We began with an antibody Fv modelled against an aminomethyltransferase C-terminal domain-containing protein from Gammaproteobacteria.

Here is the target: MARKQTRKLVGFKLDAKSARPLEGHIVLSSSTQADCAITGNVTSCEYSSTLGANIGMAFVGIEQHDVGTKFPIRVDHGEVVMAEVVNLPFYDADNARQEVL

And here is the starting design: VH: QVQLKQSGPGLVQPSQSLSITCTVSGFSLKKYIVHWVRQSPGKGLEWLGLIVSRGQTQYSPAFISRLSISEDNSKSQVFFKMNSLQADDTAIYFCARSNRRLNGYIMDYWGQGTSVTVSS VL: DIVMTQSQKFMSTTVGDRVSITCKASQNIGNYLAWYQQKPGQSPKLLIYSASNRATGVPDRFTGSGSGTDFTLTISNMQSEDLADYFCQQTYSSSSVTFGGGTKLEIK

Co-folded model of the target and the binder:
């Protein structure tokens, strides 16, 4: 009996004005439906001055993984923010700058 | 120095399991993704799966039924286990890292590889 | 899945030559393309990301170009240490992690 992957790791962006997700904040199947399910979680998020946006990585449900798909994240105080799946644009070979910050 | 150092057997009997340990140094598993990729003459490079901090994994559909990836962050180690090896699983197996805050599939540092032969 | 095709499996060359290695994607992937070098007996090494950006420490004789579906890695003034296998990888889709079949550079 073959095991199936139910979640996929994607890059995402958010408007800089949105409340910023943190690692562990949950991804929902819907922002408005009463029967929404937890379909994933944020693994990282931070502000990118280069892109002018909040960017991160998250596990999302299989139906949420295509580039351009918008998905809801529940952040602190029950607030829901809408992220968009994107390809993040670059390489940082040693990530040393990020560890200092 | 960023390093991914691999250990594990080089010769495996058919139907046995393969276990490889990837020990990392020069970076934190909390901040990077570790991928497993294999290379064979007939199939080239094949992505097998990944692990992100706190043990979250994603597996290739072709391997998900027999592949398990886990980690021990306190020892800076990632563990790869694949069951039921057959002759066409003969390959060099690599661990590789990517930055989880960037495009998580650009693999900037690779382990030295573990050459695995499945004899018939 | 996004299929990455390197149509030339082998290329013969000599030191000093200019060599161009091609990679074709089965759909538009923008500039989300990486190139890797693998010397005999070694693991792959990242050369180029985002189609045209050299990774740290990569000599400027390595140039990546192209976008959309057609990509090229060019090595100018070929050196003996550049004899290796070269692989492309799409970095566009997180649901499909795929590599090109590789191009091996050989001495003529």
């Amino acid at each position: 009996m073959a095991r199936k992957q139910t979640r996929k790791l994607v890059g995402f962006k958010l408007d800089a004005k949105s409340a910023r997700p943190l690692e562990g904040h949950i991804v929902l199947s819907s922002s408005t439906q009463a029967d929404c399910a937890i379909t994933g979680n944020v693994t990282s998020c931070e502000y990118s001055s280069t892109l002018g946006a909040n960017i991160g990585m998250a596990f999302v449900g299989i139906e949420q993984h295509d580039v351009g798909t918008k998905f809801p994240i529940r952040v602190d105080h029950g607030e829901v923010v809408m992220a968009e799946v994107v390809n993040l644009p670059f390489y940082d070979a040693d990530n040393a700058r990020q560890e200092v910050l | 120095q960023v390093q991914l150092k691999q250990s594990g057997p080089g010769l495996v009997q058919p139907s046995q399991s393969l276990s490889i340990t990837c020990t990392v140094s020069g970076f934190s598993l909390k901040k990077y993704i570790v991928h497993w990729v294999r290379q064979s003459p007939g199939k080239g490079l094949e992505w097998l799966g990944l692990i992100v901090s706190r043990g979250q994994t994603q597996y290739s559909p072709a391997f998900i039924s027999r592949l398990s990836i886990s980690e021990d962050n306190s020892k800076s180690q990632v563990f790869f286990k694949m069951n039921s090896l057959q002759a066409d699983d003969t390959a060099i197996y690599f661990c590789a890292r990517s930055n989880r805050r960037l495009n998580g599939y650009i693999m900037d540092y690779w382990g030295q590889g573990t050459s695995v032969t499945v004899s018939s | 899945d996004i299929v990455m095709t390197q149509s030339q499996k082998f290329m013969s060359t000599t030191v000093g030559d200019r060599v161009s290695i091609t990679c074709k994607a089965s759909q538009n992937i923008g500039n989300y393309l990486a190139w890797y070098q693998q010397k005999p007996g070694q693991s792959p090494k990242l050369l180029i990301y985002s189609a045209s950006n050299r990774a740290t420490g990569v000599p400027d004789r390595f140039t990546g170009s192209g976008s959309g579906t057609d990509f090229t890695l060019t090595i100018s003034n070929m050196q003996s240490e550049d004899l290796a296998d070269y692989f492309c990888q799409q970095t566009y889709s997180s649901s499909s992690v795929t590599f090109g079949g590789g191009t091996k550079l050989e001495i003529k």

Every structure and verdict here came from computation, with no affinity ever measured. Numbering is sequential along each chain, and residues given without a chain name belong to the target.

The second heavy-chain loop lay across L9, N41 and F59 and formed a salt bridge with E23. The third reached T43, S44, E46 and the aromatic pair F90 and Y91. Heavy-chain framework held R3 to Q5, while the light chain met K8, L9, H65, N87 and F90. Each step mutated the best design so far, the template, and only improvements were carried forward.

## Step 1

We changed heavy-chain Y to D at position 105, with light-chain Y to F at 32 and S to T at 95. The tyrosines had hydrogen-bonded to the backbones of L9 and N87, respectively, and the serine touched K8 and H65. The variant came out far behind in the prediction, with no reliable pose. Losing both tyrosine hydroxyls may have contributed.

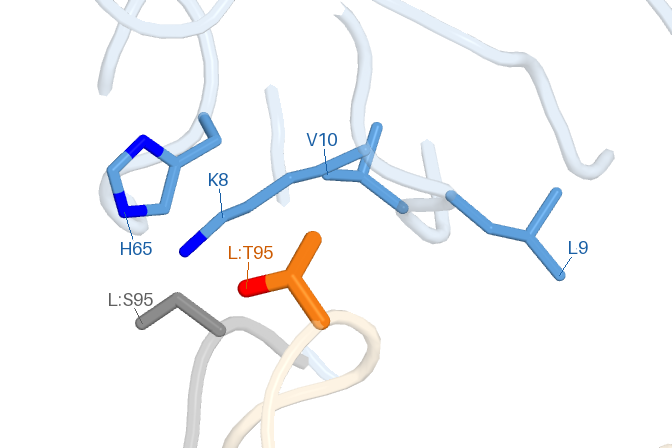
Light-chain S to T at 95, overlaid on the template's pose near K8, L9 and H65, with the old side chain gray, the new orange and the target blue. Only one of the repeated predictions is pictured each time, with dashes for its possible hydrogen bonds; the discussion ignores those that don't recur across predictions.

## Step 2

Next came heavy-chain L to E at position 50, with light-chain A to F at 55 and S to V at 94. The leucine and serine had contacted L9; the alanine had no steady partner. The calculation strongly disfavored this set and could not place it confidently. A charge beside hydrophobic L9 was plausibly costly.

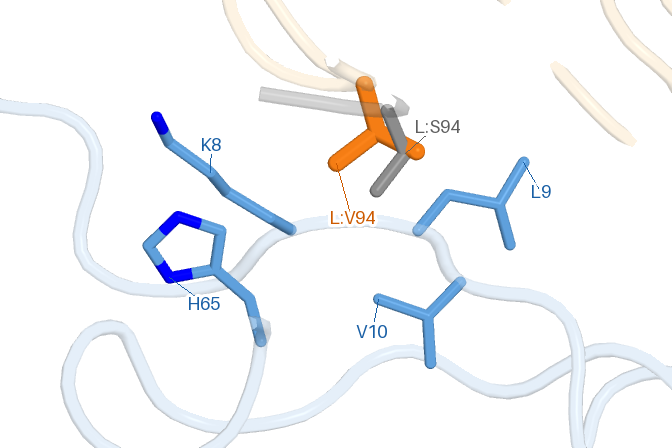
Light-chain S to V at 94, overlaid on the template's pose near K8, L9 and V10.

## Step 3

The heavy-chain mutations were N to Q at position 99, previously without steady contact, and L to M at 102, which had rested against F90 and Y91. The pair outperformed the template in silico and replaced it. In a shifted pose, glutamine reached Y91 and the D92 backbone, while methionine lay against G11, V86, L88 and P89. Longer, flexible side chains probably offered better reach.

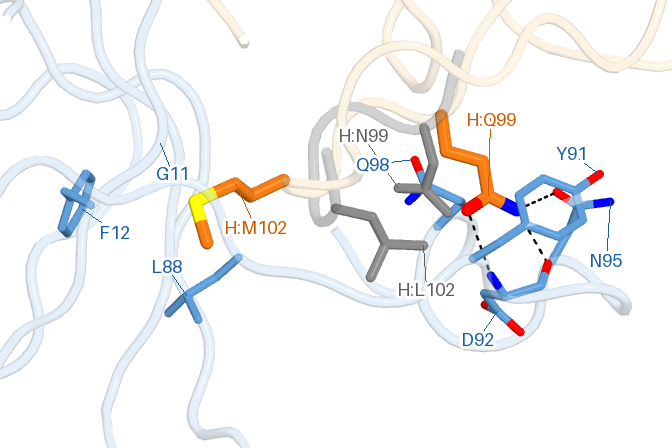
Heavy-chain N to Q at 99 and L to M at 102, with G11, L88, Y91 and D92.

## Step 4

We changed heavy-chain R to H at position 100, N to V at 103 and G to A at 104. Arginine had engaged E23, T43 and S44, asparagine grazed L88 to Y91, and glycine lacked a steady partner. This was computed to be favorable and became the template. Histidine hydrogen-bonded to T43 and nestled against S44 and M57, and valine met F90. Better packing may have outweighed the lost E23 salt bridge.

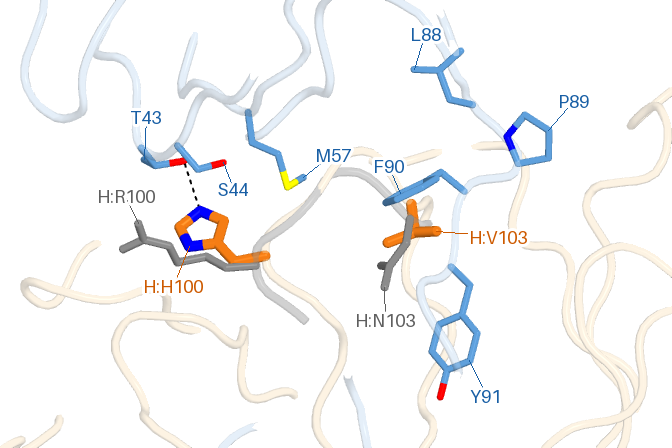
Heavy-chain R to H at 100 and N to V at 103, with T43, S44, M57 and F90.

## Step 5

Heavy-chain H to T at position 100 and V to N at 103 replaced the residues touching T43, S44, M57 and F90. The change was predicted to be harmful. The pose moved, threonine held nothing steadily, and asparagine only brushed P89 and F90, suggesting that useful packing had gone.

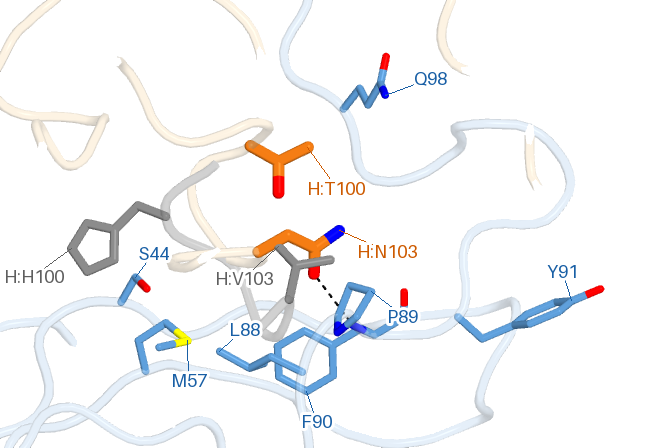
Heavy-chain H to T at 100 and V to N at 103, with S44, M57 and F90.

## Step 6

We tried heavy-chain G to K at position 26, which had grazed E99 and V100, and T to N at 57, whose backbone bonded to Q5. The design underperformed in silico. Lysine brushed L101 and the Q5 bond survived, so the contacts left this unexplained.

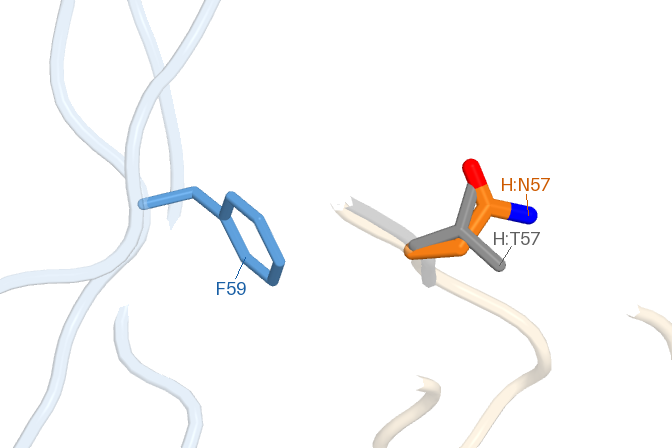
Heavy-chain T to N at 57, near F59.

## Step 7

This step combined heavy-chain Q to E at position 56 and V to N at 103 with light-chain S to W at 95. Glutamine had contacted N41 and F59, valine F90, and serine K8. It was computed to be highly unfavorable. In the altered pose, asparagine bonded to the L88 backbone and tryptophan met K8 and H65, but losing the N41 hydrogen bond and F90 packing perhaps mattered more.

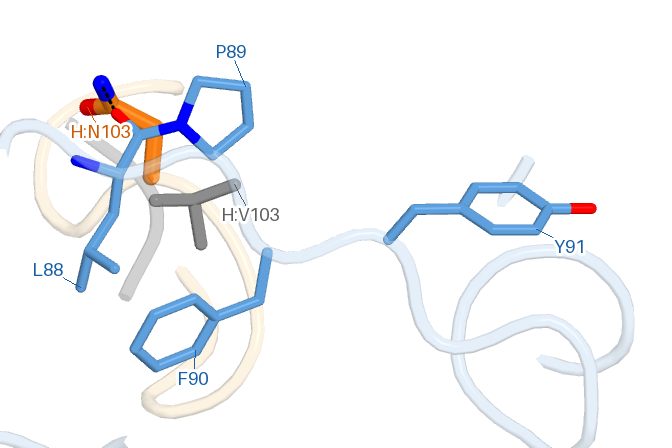
Heavy-chain V to N at 103, beside L88 to Y91.

## Step 8

The heavy-chain mutations were R to G at position 54, H to L at 100 and I to V at 106. Their main partners had been E23, T43 and Y91, respectively. The prediction put this far behind, without a trustworthy pose. Removing a salt bridge and a hydrogen-bonding ring together was probably too much.

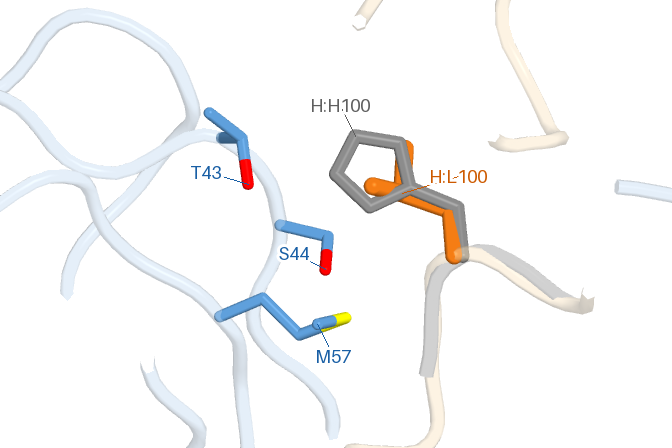
Heavy-chain H to L at 100, with T43, S44 and M57.

## Step 9

We changed heavy-chain Q to M at position 56 and R to L at 97, plus light-chain Y to N at 49. Glutamine had bonded to N41 and arginine to the A96 backbone, while tyrosine leaned on Y91. The variant underperformed badly in silico. Its pose was uncertain, though methionine and leucine could hardly have replaced those polar side chains.

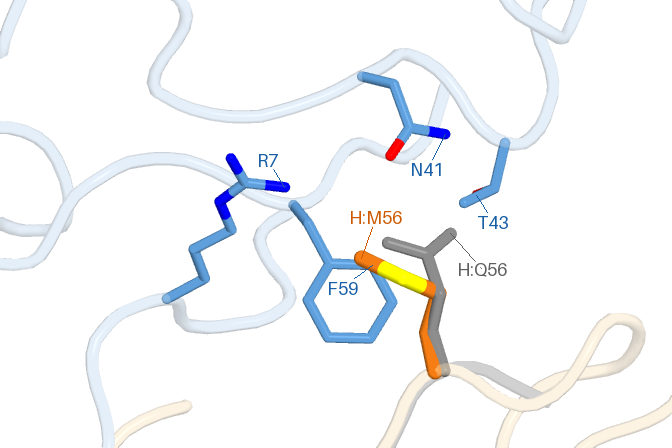
Heavy-chain Q to M at 56, with N41, T43 and F59.

## Step 10

Then came heavy-chain S to T at position 53, V to L at 103 and D to Y at 108. Serine had grazed E23, valine touched F90, and aspartate bonded to Y91. The calculation disfavored the combination. As the binder shifted, threonine bonded to E23, leucine moved to P89, and tyrosine found no steady partner, possibly loosening the hold on F90 and Y91.

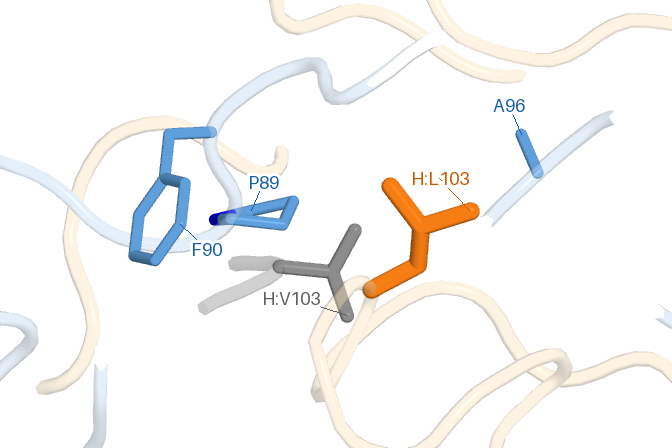
Heavy-chain V to L at 103, near P89 and F90, with the template overlaid on the new pose.

## Step 11

We paired heavy-chain G to V at position 26, near E99 and V100, with I to A at 106, against Y91. This came out behind in the prediction. Valine skimmed L101 and alanine still touched Y91, but some packing on K8 and L9 disappeared elsewhere, a possible cause.

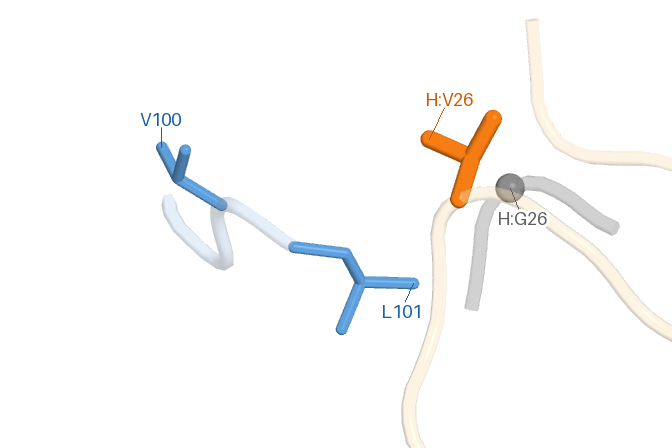
Heavy-chain G to V at 26, with V100 and L101.

## Step 12

Heavy-chain F to W at position 27 and L to D at 50 altered residues resting on E99 and L9, respectively. The pair was predicted to be very harmful, leaving no dependable pose. As in step 2, an acid facing L9 was a suspect, though never tested alone.

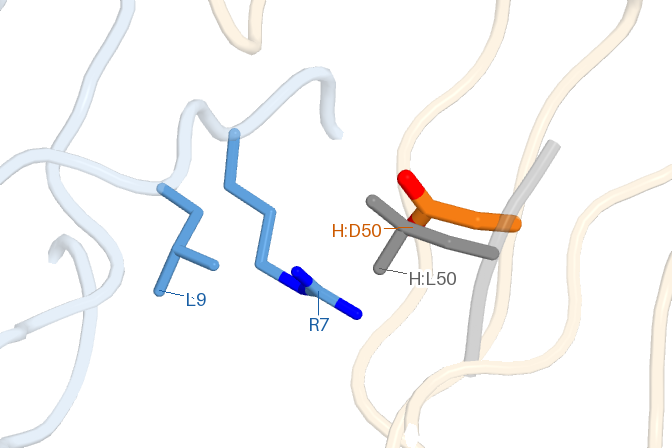
Heavy-chain L to D at 50, with R7 and L9.

## Step 13

We changed heavy-chain G to S at position 26 and I to T at 33, plus light-chain S to D at 94. Glycine had skimmed E99 and V100, isoleucine touched M57, and serine bonded to the L9 backbone. The calculation heavily disfavored this, and placement was uncertain. Added polarity near M57 and L9 may have been responsible.

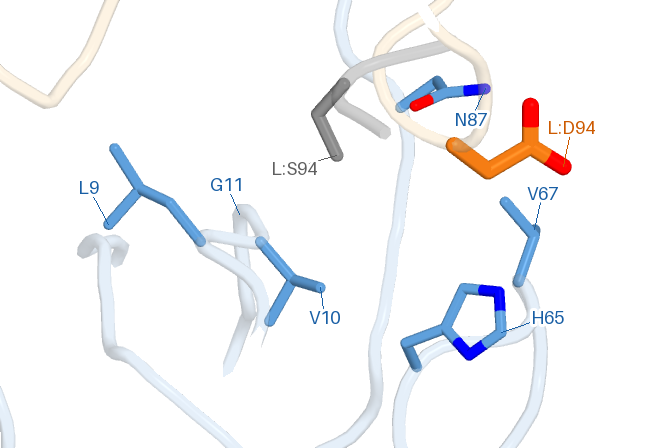
Light-chain S to D at 94, overlaid on the template's pose near L9, V10 and H65.

## Step 14

The heavy-chain mutations were F to I at position 27, V to L at 52 and Y to L at 109. Phenylalanine had touched E99 and valine F59, while tyrosine grazed R97. The result was computed to be unfavorable. Heavy-chain L52 added L9 and T43 contacts, but the other two positions disengaged, perhaps outweighing that gain.

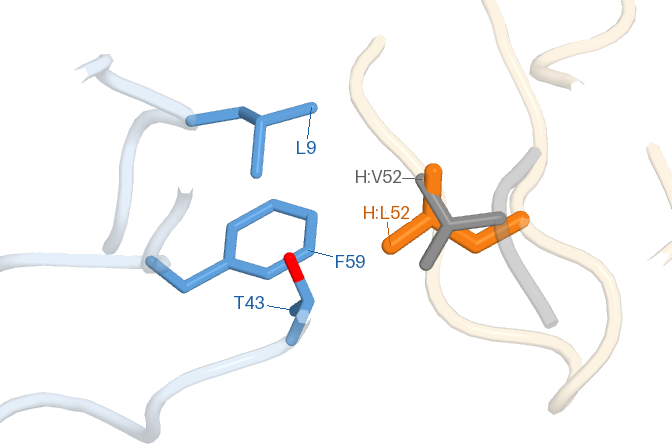
Heavy-chain V to L at 52, with L9, T43 and F59.

## Step 15

Heavy-chain H to R at position 100 accompanied light-chain Y to M at 32. Histidine had contacted T43, S44 and M57, and tyrosine N87 to P89. The design fell far behind in the prediction. Arginine regained its E23 salt bridge but missed M57, and methionine lost the N87 hydrogen bond and L88 packing. Either mutation could have been responsible.

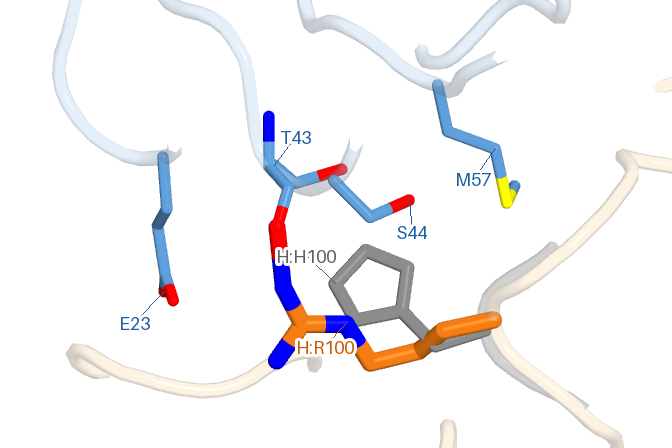
Heavy-chain H to R at 100, with E23, T43, S44 and M57.

## Step 16

We tried heavy-chain R to I at position 54, I to F at 106 and D to Y at 108. Arginine had paired with E23, and the others touched Y91. This underperformed in silico. The binder moved, phenylalanine met P89, and neither isoleucine nor tyrosine made steady contact, so lost polar bonds probably contributed.

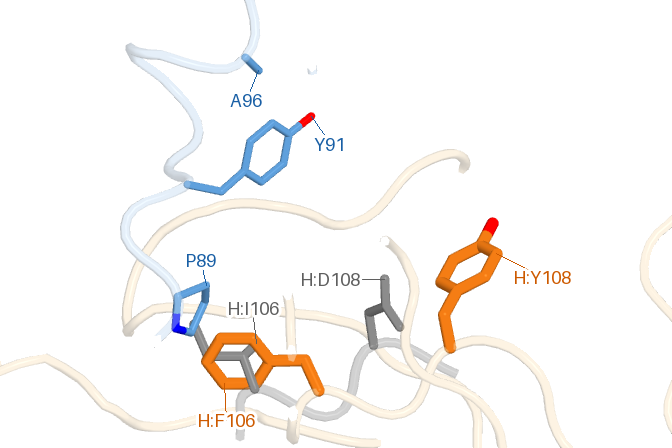
Heavy-chain I to F at 106 and D to Y at 108, with P89, Y91 and A96.

## Step 17

Heavy-chain Y to F at position 109 joined light-chain Y to R at 49 and S to R at 95. The old residues had, in order, grazed R97 and touched Y91 and K8. The set was predicted to be harmful. In a changed pose, light-chain R95 formed a salt bridge with D66, but light-chain R49 merely brushed D92, apparently a poor exchange for aromatic packing.

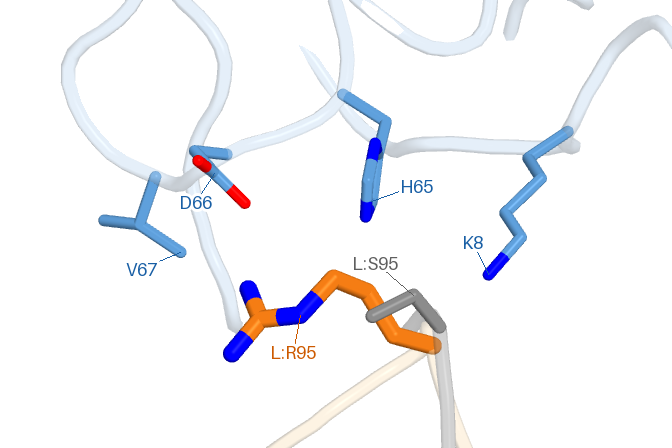
Light-chain S to R at 95, with K8, H65 and D66.

## Step 18

We changed heavy-chain M to P at position 102 and Y to V at 105, plus light-chain T to A at 91. Methionine had lain among G11 to K13, I55, V86 and L88, tyrosine touched L9, and threonine had no steady partner. The calculation strongly favored this design, and it became the template.

The pose shifted, and proline settled against G11, I55 and G56, bonding backbone to backbone with L88. The new valine made no steady contact, but light-chain A91 and heavy-chain A104 bonded through their backbones to N87, and heavy-chain V103 gained L88 and P89. Heavy-chain Q99 let go of D92. Proline may have stiffened the loop into a matching shape, although no mutation was isolated.

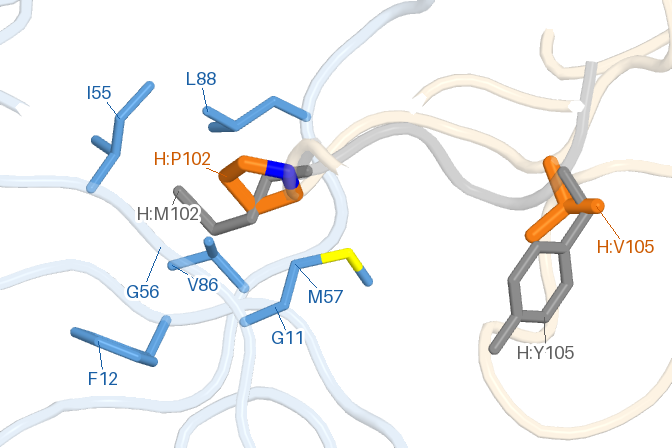
Heavy-chain M to P at 102 and Y to V at 105, with G11, I55, G56 and L88.

## What the predictions favored

The best design combined steps 3, 4 and 18, and came out far ahead of the start in the prediction: VH: QVQLKQSGPGLVQPSQSLSITCTVSGFSLKKYIVHWVRQSPGKGLEWLGLIVSRGQTQYSPAFISRLSISEDNSKSQVFFKMNSLQADDTAIYFCARSQHRPVAVIMDYWGQGTSVTVSS VL: DIVMTQSQKFMSTTVGDRVSITCKASQNIGNYLAWYQQKPGQSPKLLIYSASNRATGVPDRFTGSGSGTDFTLTISNMQSEDLADYFCQQAYSSSSVTFGGGTKLEIK

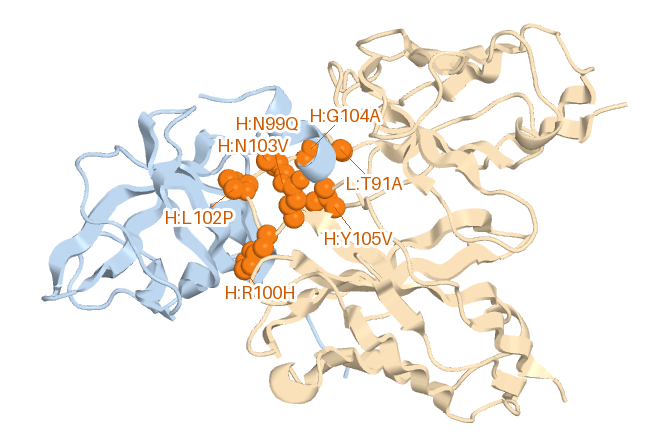
The final complex, with the target pale blue, the binder pale orange and side chains changed from the start as orange spheres.

The predictions favored a third heavy-chain loop fitted closely along N87 to Y91, with backbone hydrogen bonds and compact nonpolar residues: heavy-chain P102, V103, A104 and I106. Beside them, heavy-chain H100 offered T43 a hydrogen bond and M57 a ring.

Around that core, the preferred design kept hydrophobic heavy-chain I33, L50 and V52 over L9, M57 and F59. Heavy-chain R54 and R101 paired with acidic E23 and E46, heavy-chain Q56 bonded to N41, and aromatic light-chain Y32 and Y49 covered N87 and F90.

The calculation disfavored combinations that put acids near L9, removed those light-chain tyrosines, or traded established packing for a salt bridge. Because mutations always came in groups, each of these preferences remained an inference.